# Tuning a helical minibinder against a DUF4194 protein

The surface this binder covers is mostly helical, with leucine, valine and aromatic side chains set among many arginines. It belongs to a DUF4194 domain-containing protein, and the binder lays two helices across it. All structures and binding outcomes here come from computation, not from experiment.

Target sequence: MTDTATLGAAQDEAPGDGAFVEPAAMEDDLGELFPGDRGVLDPAVRRVLVHLLQRRFVLADRNREEWTALLDNQQLVESRLNDLFVRLVIDHDRGVAYKQQVRSDELDVPILLRDAAYTRSETLVLVHLRTVYQRESAAGEPAARVDIEDVEQTVMSYFADADGDTAKRQRLIRKAMDRLARDGIVDEETTGRFRISPLVEIVLSAEKLRELRDWLRDRSGADDTGGIAAGEDEDEEGDDEPQEEEL

Starting binder: RRRRRDRDREILEIIIVLIEFLEDSKEDLEEEMERSGSGSSPEGERAREAIRELEELIEIFRELLEDFMDR

Co-folded model of the target and the binder:
């Protein structure tokens, strides 16, 4: 007997309004996939959404099941990504789907997706891969491929010779290829032979190259006020010994 | 002062290398189009679009190079 009479003598347990029955779930609880699930998307659509969040890219020729499910449910998936301030981009010609972060100063958008920054070596490898991809596509090849030795030879031929360290350059190029493979831009089909994804034209777009141009301008152009306008204010500070900086 | 000179030299080298890559890419595509004779095919149209994009990028970096050399 749980006597709550310490709260008072009045026991108006039910002034005629009976006991409250716990309501049955008010919605389509029969669609719950796990206890407490309030999601509304079918499991297949949820898996597509998760894969898009986990991956940089979804490719028609490597992720065929996911690609088909994405196209069949595009508006639902896009709506959920838009709730996260993320755009869905589908390039049907290249068979690629990917995400873009919405940026707006007016909306003060929290940044969920961070852009991948590529090093100098990674950028040069990307430019070479893009060239091979475009050339073989123009020749009608169903897939573009490259051997690691060809990548090394080509990219090394464009490095400035002042550094002269061939072994370090080769390591940087191989490290770049490993990074690009992890990003899905290349796929190693056999040791040292890679298939080039259409992604190479998306990650190294004309817009990205213009951003690189602007970055290079900023590193040099900020100094254009000094020279001739200052007359012969040359510094006569002494020379320093030759130094070599690697990596 | 010495670090600025080294930085400017590295930037100049990067610009030159990028221009060389883009020019070589364009030449490769032009040679492939001539060899294939692919007129109005989807492959030919993509190659022509790529060539136009490369021409624009080459001009952009050549203008950057000229600005840099005029300093």
């Amino acid at each position: 007997m749980t006597d709550t009479a310490t709260l008072g003598a009045a026991q108006d347990e039910a002034p005629g309004d009976g006991a409250f029955v716990e309501p049955a779930a008010m919605e389509d609880d029969l669609g719950e996939l796990f206890p407490g699930d309030r999601g509304v998307l079918d499991p297949a659509v949820r898996r597509v959404l998760v894969h898009l969040l986990q991956r940089r890219f979804v490719l028609a020729d490597r992720n065929r099941e996911e690609w088909t499910a994405l196209l069949d449910n595009q508006q639902l998936v896009e709506s959920r990504l838009n709730d996260l301030f993320v755009r869905l981009v589908i390039d049907h010609d290249r068979g690629v789907a990917y995400k873009q972060q919405v940026r707006s100063d007016e909306l003060d958008v929290p940044i969920l997706l961070r852009d991948a920054a590529y090093t100098r070596s990674e950028t040069l490898v990307l430019v070479h891969l893009r060239t091979v991809y475009q050339r073989e596509s123009a020749a009608g090849e169903p897939a573009a491929r490259v051997d690691i030795e060809d990548v090394e030879q080509t990219v090394m031929s464009y490095f400035a010779d002042a550094d002269g360290d061939t072994a370090k350059r080769q390591r940087l190029i191989r490290k770049a290829m490993d990074r690009l493979a992890r990003d899905g831009i290349v796929d190693e089909e056999t040791t040292g032979r890679f298939r080039i994804s259409p992604l190479v034209e998306i990650v190294l777009s004309a817009e990205k190259l213009r951003e690189l141009r602007d970055w290079l301008r900023d590193r040099s152009g900020a100094d254009d006020t000094g020279g001739i306008a200052a007359g012969e204010d040359e510094d006569e500070e002494g020379d320093d010994e030759p130094q070599e900086e690697e990596l | 002062r010495r670090r600025r000179r080294d930085r400017d030299r590295e930037i100049l080298e990067i610009i030159i290398v990028l221009i060389e890559f883009l020019e070589d890419s364009k030449e490769d595509l032009e040679e492939e189009m001539e060899r294939s004779g692919s007129g109005s095919s989807p492959e030919g149209e993509r190659a022509r679009e790529a060539i136009r994009e490369l021409e624009e990028l080459i001009e952009i970096f050549r203008e950057l190079l000229e600005d840099f050399m005029d300093r």

Each mutant is compared with the baseline, the best design up to that point. Residues numbered up to 71 are the binder's, and those with higher numbers are the target's.

## 1. E10R

Glu10, on the binder's first helix, only grazes the target's Arg120. What does reversing its charge do?

Predicted affinity is about the same, and the baseline stands. Arg10 rests against Ala229, while a few contacts come and go elsewhere. The original contact was probably too marginal to matter.

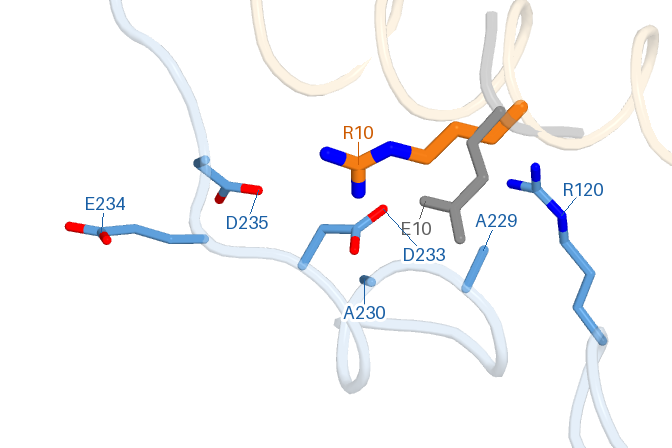
E10R near the target's Arg120 and Ala229, with the old side chain gray, the new one orange and target residues blue. Throughout, dashed lines are the polar contacts of just the one model drawn; only those that persist from model to model count as bonds in the text.

## 2. A50L

Ala50, on the second helix, makes faint contact with the target's Gln134. How does a larger nonpolar side chain fare here?

The modelled interaction gets weaker, so Ala50 stays. The mutant has no reliable placement on the target. Leucine may be too bulky for the space, though there are no contacts to confirm this.

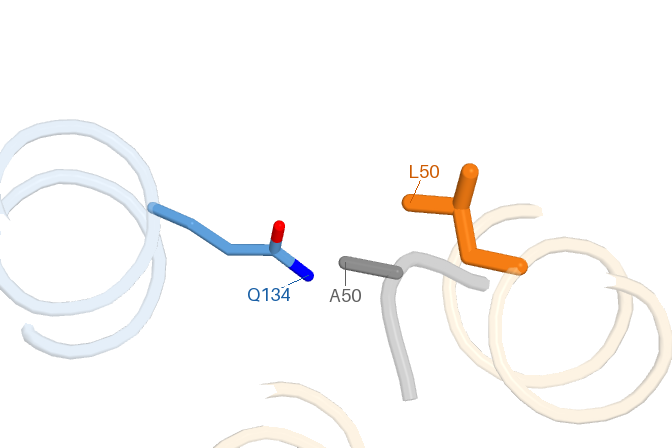
A50L beside the target's Gln134.

## 3. F68N

Near the end of the second helix, Phe68 lies against the target's Ser220. What happens with a small polar asparagine?

The mutation is predicted to impair binding and is dropped. The binder's position becomes uncertain, perhaps because this spot depends on a broad, nonpolar ring.

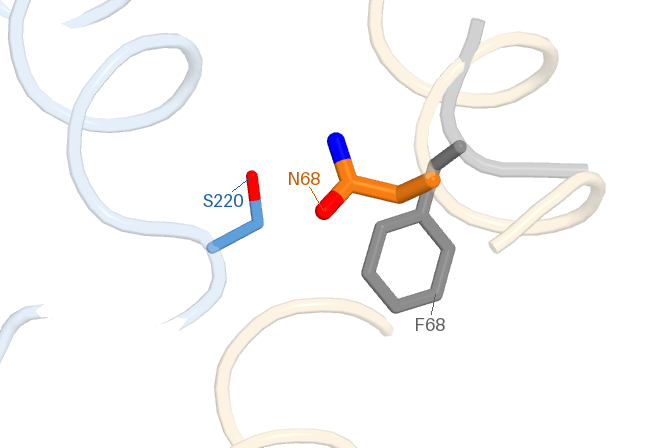
F68N with the target's Ser220.

## 4. E56R

Glu56, on the second helix, forms a salt bridge with the target's Arg210. What follows if it becomes arginine too?

Predicted affinity falls, and Glu56 is kept. No dependable bound arrangement emerges. The likely cause is that an attraction has turned into repulsion between positive charges.

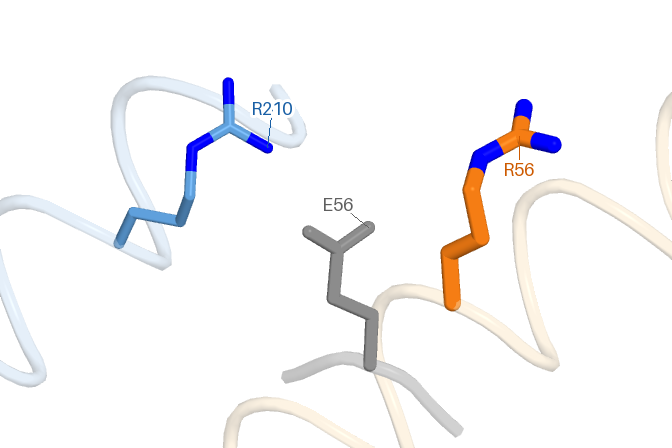
E56R next to the target's Arg210.

## 5. R2E

Arg2, at the start of the first helix, has no lasting contact with the target. Does its charge matter?

Predicted affinity hardly moves, and the baseline is unchanged. The mutant's placement is uncertain, so the comparison is tentative, but a residue outside the interface would plausibly have little influence.

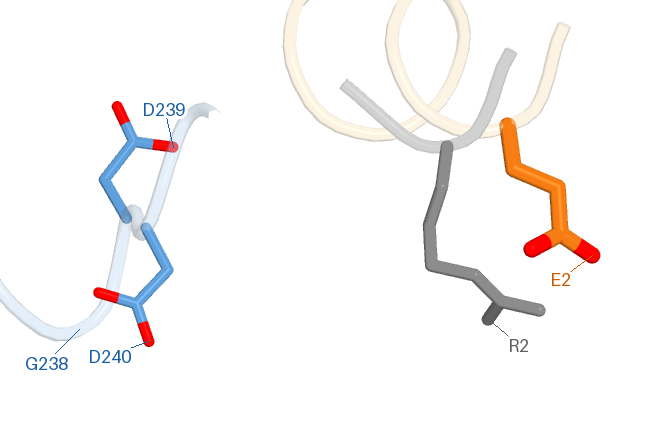
R2E with the target's Gly238, Asp239 and Asp240.

## 6. E20M

Glu20, midway along the first helix, leans on the target's Tyr158. How does methionine compare?

Predicted affinity rises sharply, and this mutant becomes the baseline. Met20 touches the same tyrosine, so the difference probably lies in chemistry. Its flexible, sulfur-containing side chain suits an aromatic ring and avoids the cost of partly shielding a charge from water.

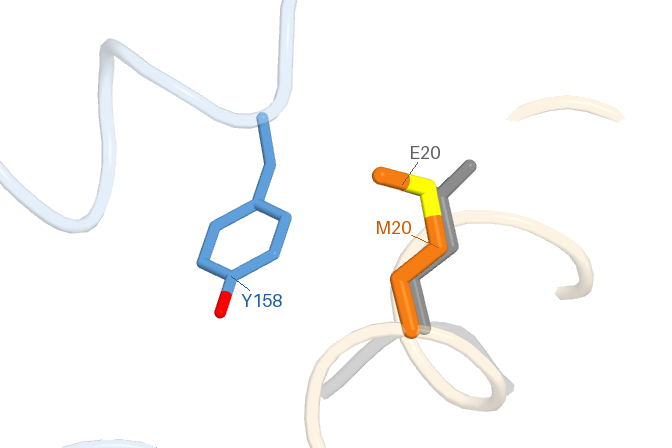
E20M against the target's Tyr158.

## 7. R71K

The binder's terminal Arg71 touches the target's Ser220 and hydrogen-bonds to its backbone. What changes with lysine?

The swap is predicted to be harmless but brings no gain, so Arg71 remains. Lys71 holds no persistent contact, which suggests that the bond from this loose end contributes little.

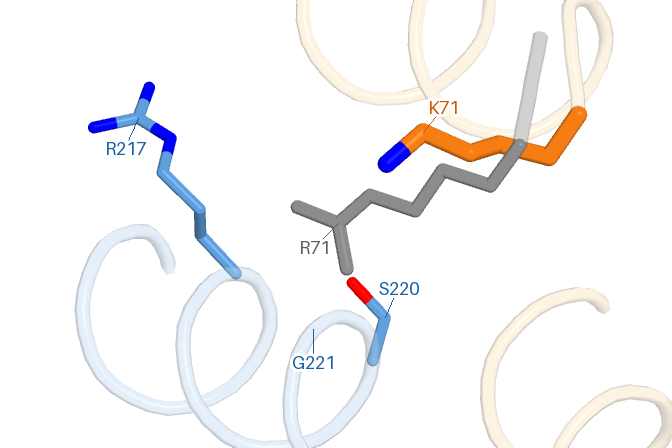
R71K near the target's Arg217, Ser220 and Gly221.

## 8. D67E

Asp67, late in the second helix, has no regular partner on the target. What does one extra methylene group do?

The modelled interaction gets stronger, and Glu67 joins the baseline. It forms a salt bridge with the target's Arg217, apparently helped by its longer reach. Glutamate also generally suits helices better than aspartate.

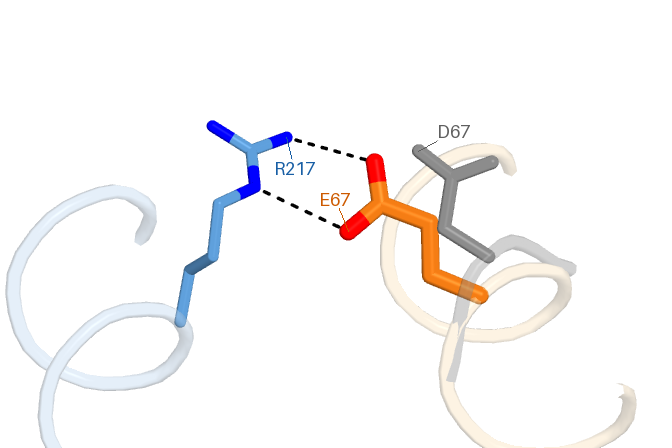
D67E with the target's Arg217.

## 9. L64K

Leu64, on the second helix, nestles against the target's Arg213, Leu216 and Arg217. How does lysine fare in its place?

Predicted affinity decreases steeply, and the mutation is discarded. The model cannot place the binder with confidence. Lysine probably both spoils the nonpolar packing and brings a positive charge up against the arginines.

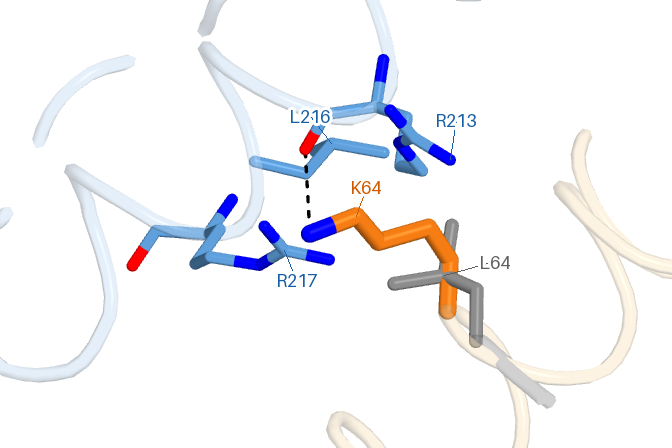
L64K among the target's Arg213, Leu216 and Arg217.

## 10. L57Y

Leu57, in the middle of the second helix, sits against the target's Ala206 and Leu209. What is the effect of a tyrosine?

It is predicted to improve binding and enters the baseline. Tyr57 keeps both partners, adds Ser205 and hydrogen-bonds to the backbone of Leu204. The binder shifts, gaining contacts such as Leu22 with Val127 and Phe61 with Leu212, and losing a Glu10 salt bridge to Arg120. The benefit may come from the new seating as well as the ring itself.

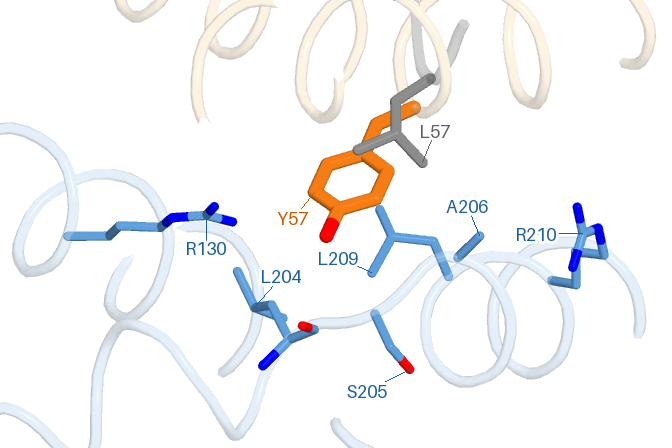
L57Y with the target's Leu204, Ser205, Ala206 and Leu209.

## 11. I60M

A turn further on, Ile60 touches the target's Ala206, Arg210 and Arg213. What if it becomes the unbranched methionine?

The change is predicted to be harmful, so Ile60 stays. Met60 keeps the arginines but trades Ala206 for Leu209. That exchange does not clearly explain the result, though the stiffer, branched isoleucine may fit more snugly.

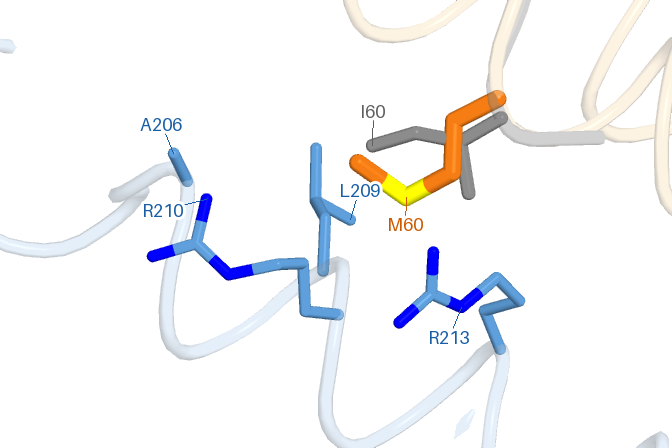
I60M among the target's Ala206, Leu209, Arg210 and Arg213.

## 12. S25D

Ser25, on the first helix, packs against the target's Thr131 and hydrogen-bonds to it. How does aspartate behave here?

The modelled interaction gets much weaker, and Ser25 is retained. Asp25 still touches and bonds to Thr131; elsewhere, Leu18 loses Leu212 and Asp8 gains a bond to Ser220. These contacts hardly account for so large an effect. One possibility is that a charge is costly to bury in this spot.

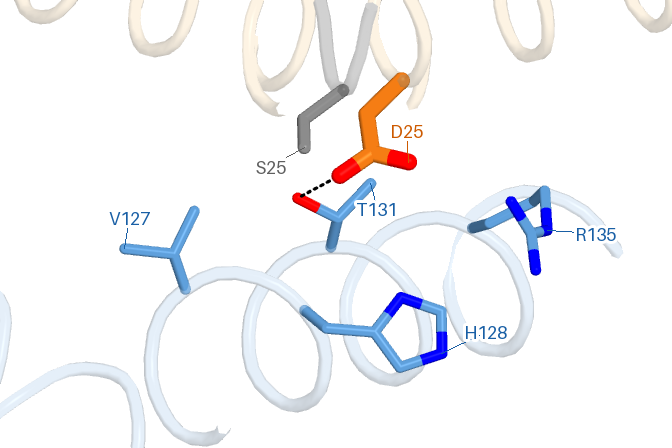
S25D with the target's Val127, His128, Thr131 and Arg135.

## 13. I11T

Ile11, on the first helix, contacts the target's Leu216, Arg219 and Ser220. What does the smaller, more polar threonine do?

Predicted affinity is essentially level, leaving the baseline as it is. Thr11 still rests on Leu216 and Ser220 and now hydrogen-bonds to Arg219. Salt bridges appear elsewhere while Ser25, Tyr57 and Arg71 lose hydrogen bonds, so gains and losses may cancel.

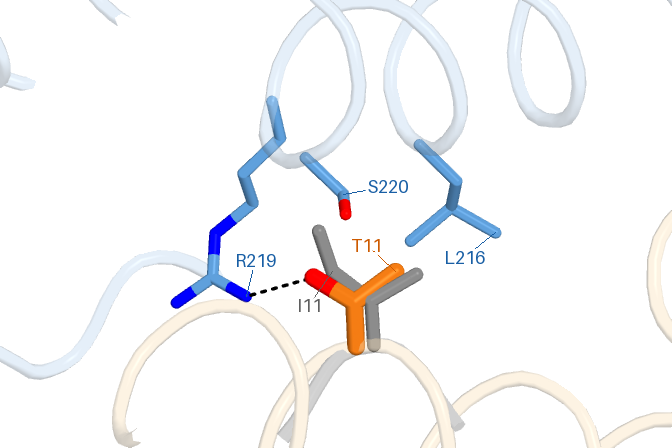
I11T with the target's Leu216, Arg219 and Ser220.

## 14. E13D

Glu13, on the first helix, forms a salt bridge with the target's Arg169 but also lies near the like-charged Asp161. Does shortening it matter?

There is no clear change in predicted affinity, and Glu13 remains. Asp13 has no consistent contact, so an attraction and a repulsion seem to have disappeared together.

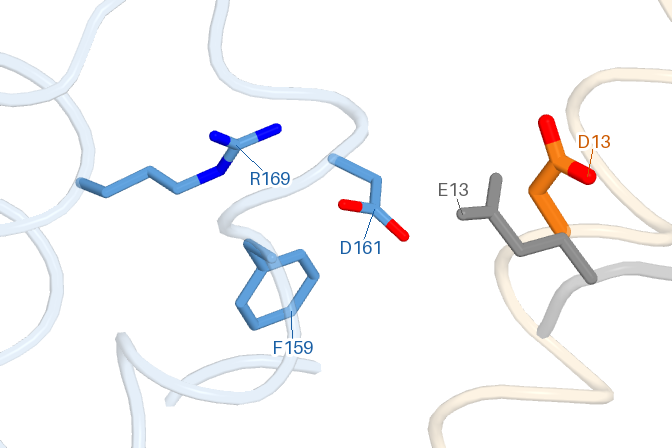
E13D near the target's Phe159, Asp161 and Arg169.

## 15. D8N

Asp8, early in the first helix, just brushes the target's Ser220. What comes of removing its charge?

The mutation is predicted to be neutral and is not carried forward. Asn8 only skims Arg219 and Ser220, probably too lightly to count. A new salt bridge between Arg46 and the target's Glu201 brings no evident net gain.

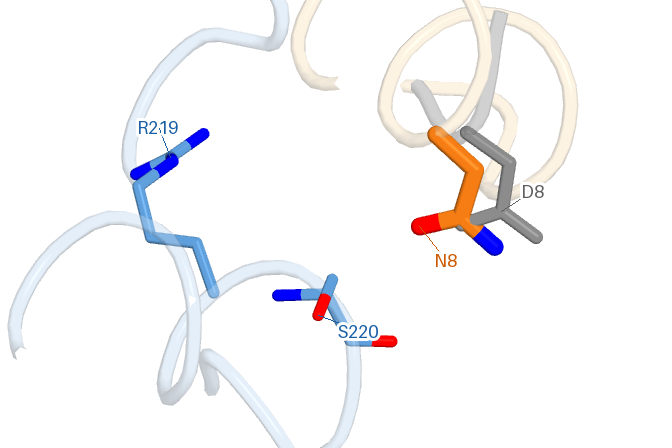
D8N near the target's Arg219 and Ser220.

## 16. F68Y

Phe68 still rests on the target's Ser220. What does adding a hydroxyl to its ring do?

Predicted affinity decreases, so phenylalanine stays. Tyr68 keeps the packing and even hydrogen-bonds to Ser220, while Glu10 regains its salt bridge with Arg120. The contacts therefore do not explain the loss. Since asparagine is also predicted to be harmful here, polar groups may cost more in lost hydration than they repay.

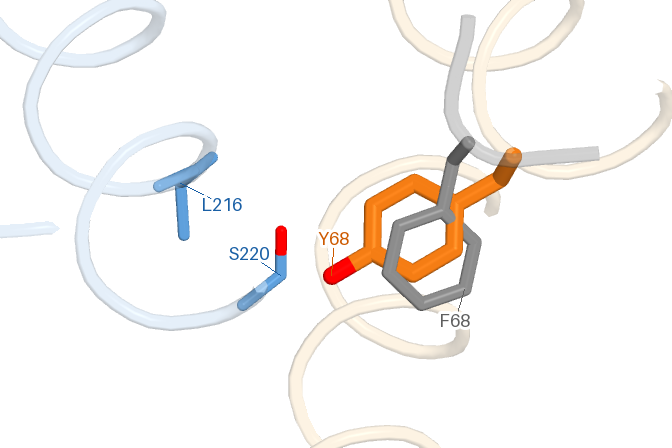
F68Y with the target's Leu216 and Ser220.

## 17. F21M

Phe21, on the first helix, is surrounded by the target's Leu124, Val127, His128, Val155 and Tyr158. How does a slimmer methionine fare?

Predicted affinity increases, and Met21 is adopted. It keeps all those partners except Val155. Elsewhere, Tyr57 gains contact with Arg130, while Ile14 loses Leu216 and Leu18 loses Leu212. The contacts give no clear explanation, but a flexible side chain may settle into this pocket more easily than a rigid ring.

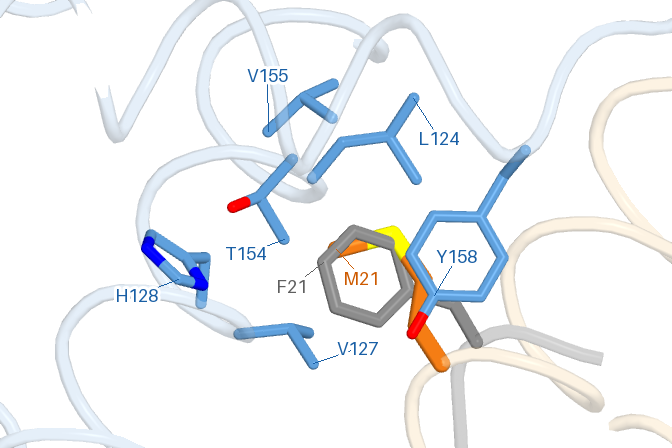
F21M among the target's Leu124, Val127, His128, Val155 and Tyr158.

## The resulting design

The best design combines E20M, F21M, L57Y and D67E. Its predicted affinity is far higher than that of the starting binder, and its interface is modelled with confidence.

Final binder: RRRRRDRDREILEIIIVLIMMLEDSKEDLEEEMERSGSGSSPEGERAREAIRELEEYIEIFRELLEEFMDR

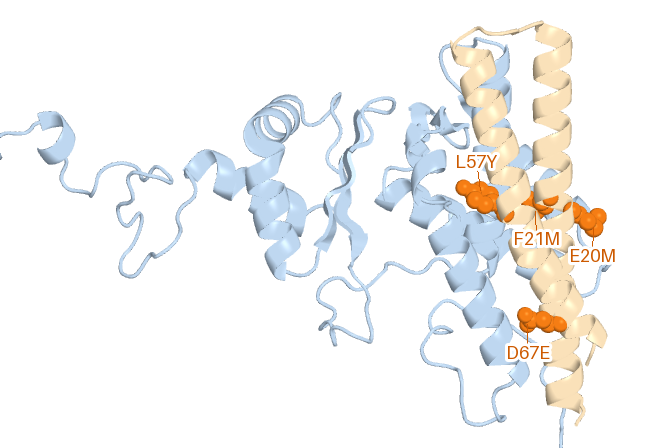
The whole final complex, with the target pale blue, the binder pale orange and side chains that differ from the start as orange spheres.

## What this target wants

On the binder's first helix, the predictions favor flexible nonpolar side chains at positions 20 and 21: methionine against the target's Tyr158, and another in the pocket lined by Leu124, Val127 and His128. Beside Thr131, they prefer a small, uncharged serine at 25.

On the second helix, they favor tyrosine at 57, reaching from Leu209 to the Leu204 backbone, followed by a nonpolar strip of Ile60, Leu64 and Phe68. Glutamates at 56 and 67 pair with the target's Arg210 and Arg217. The tested changes at positions 2, 8, 10, 11, 13 and 71 make little predicted difference.

The predictions argue against positive charge at 56 or 64, acids at 20 or 25, leucine at 50, methionine at 60 and polar groups at 68. Throughout, matching a side chain to its surroundings appears to matter more than simply adding contacts.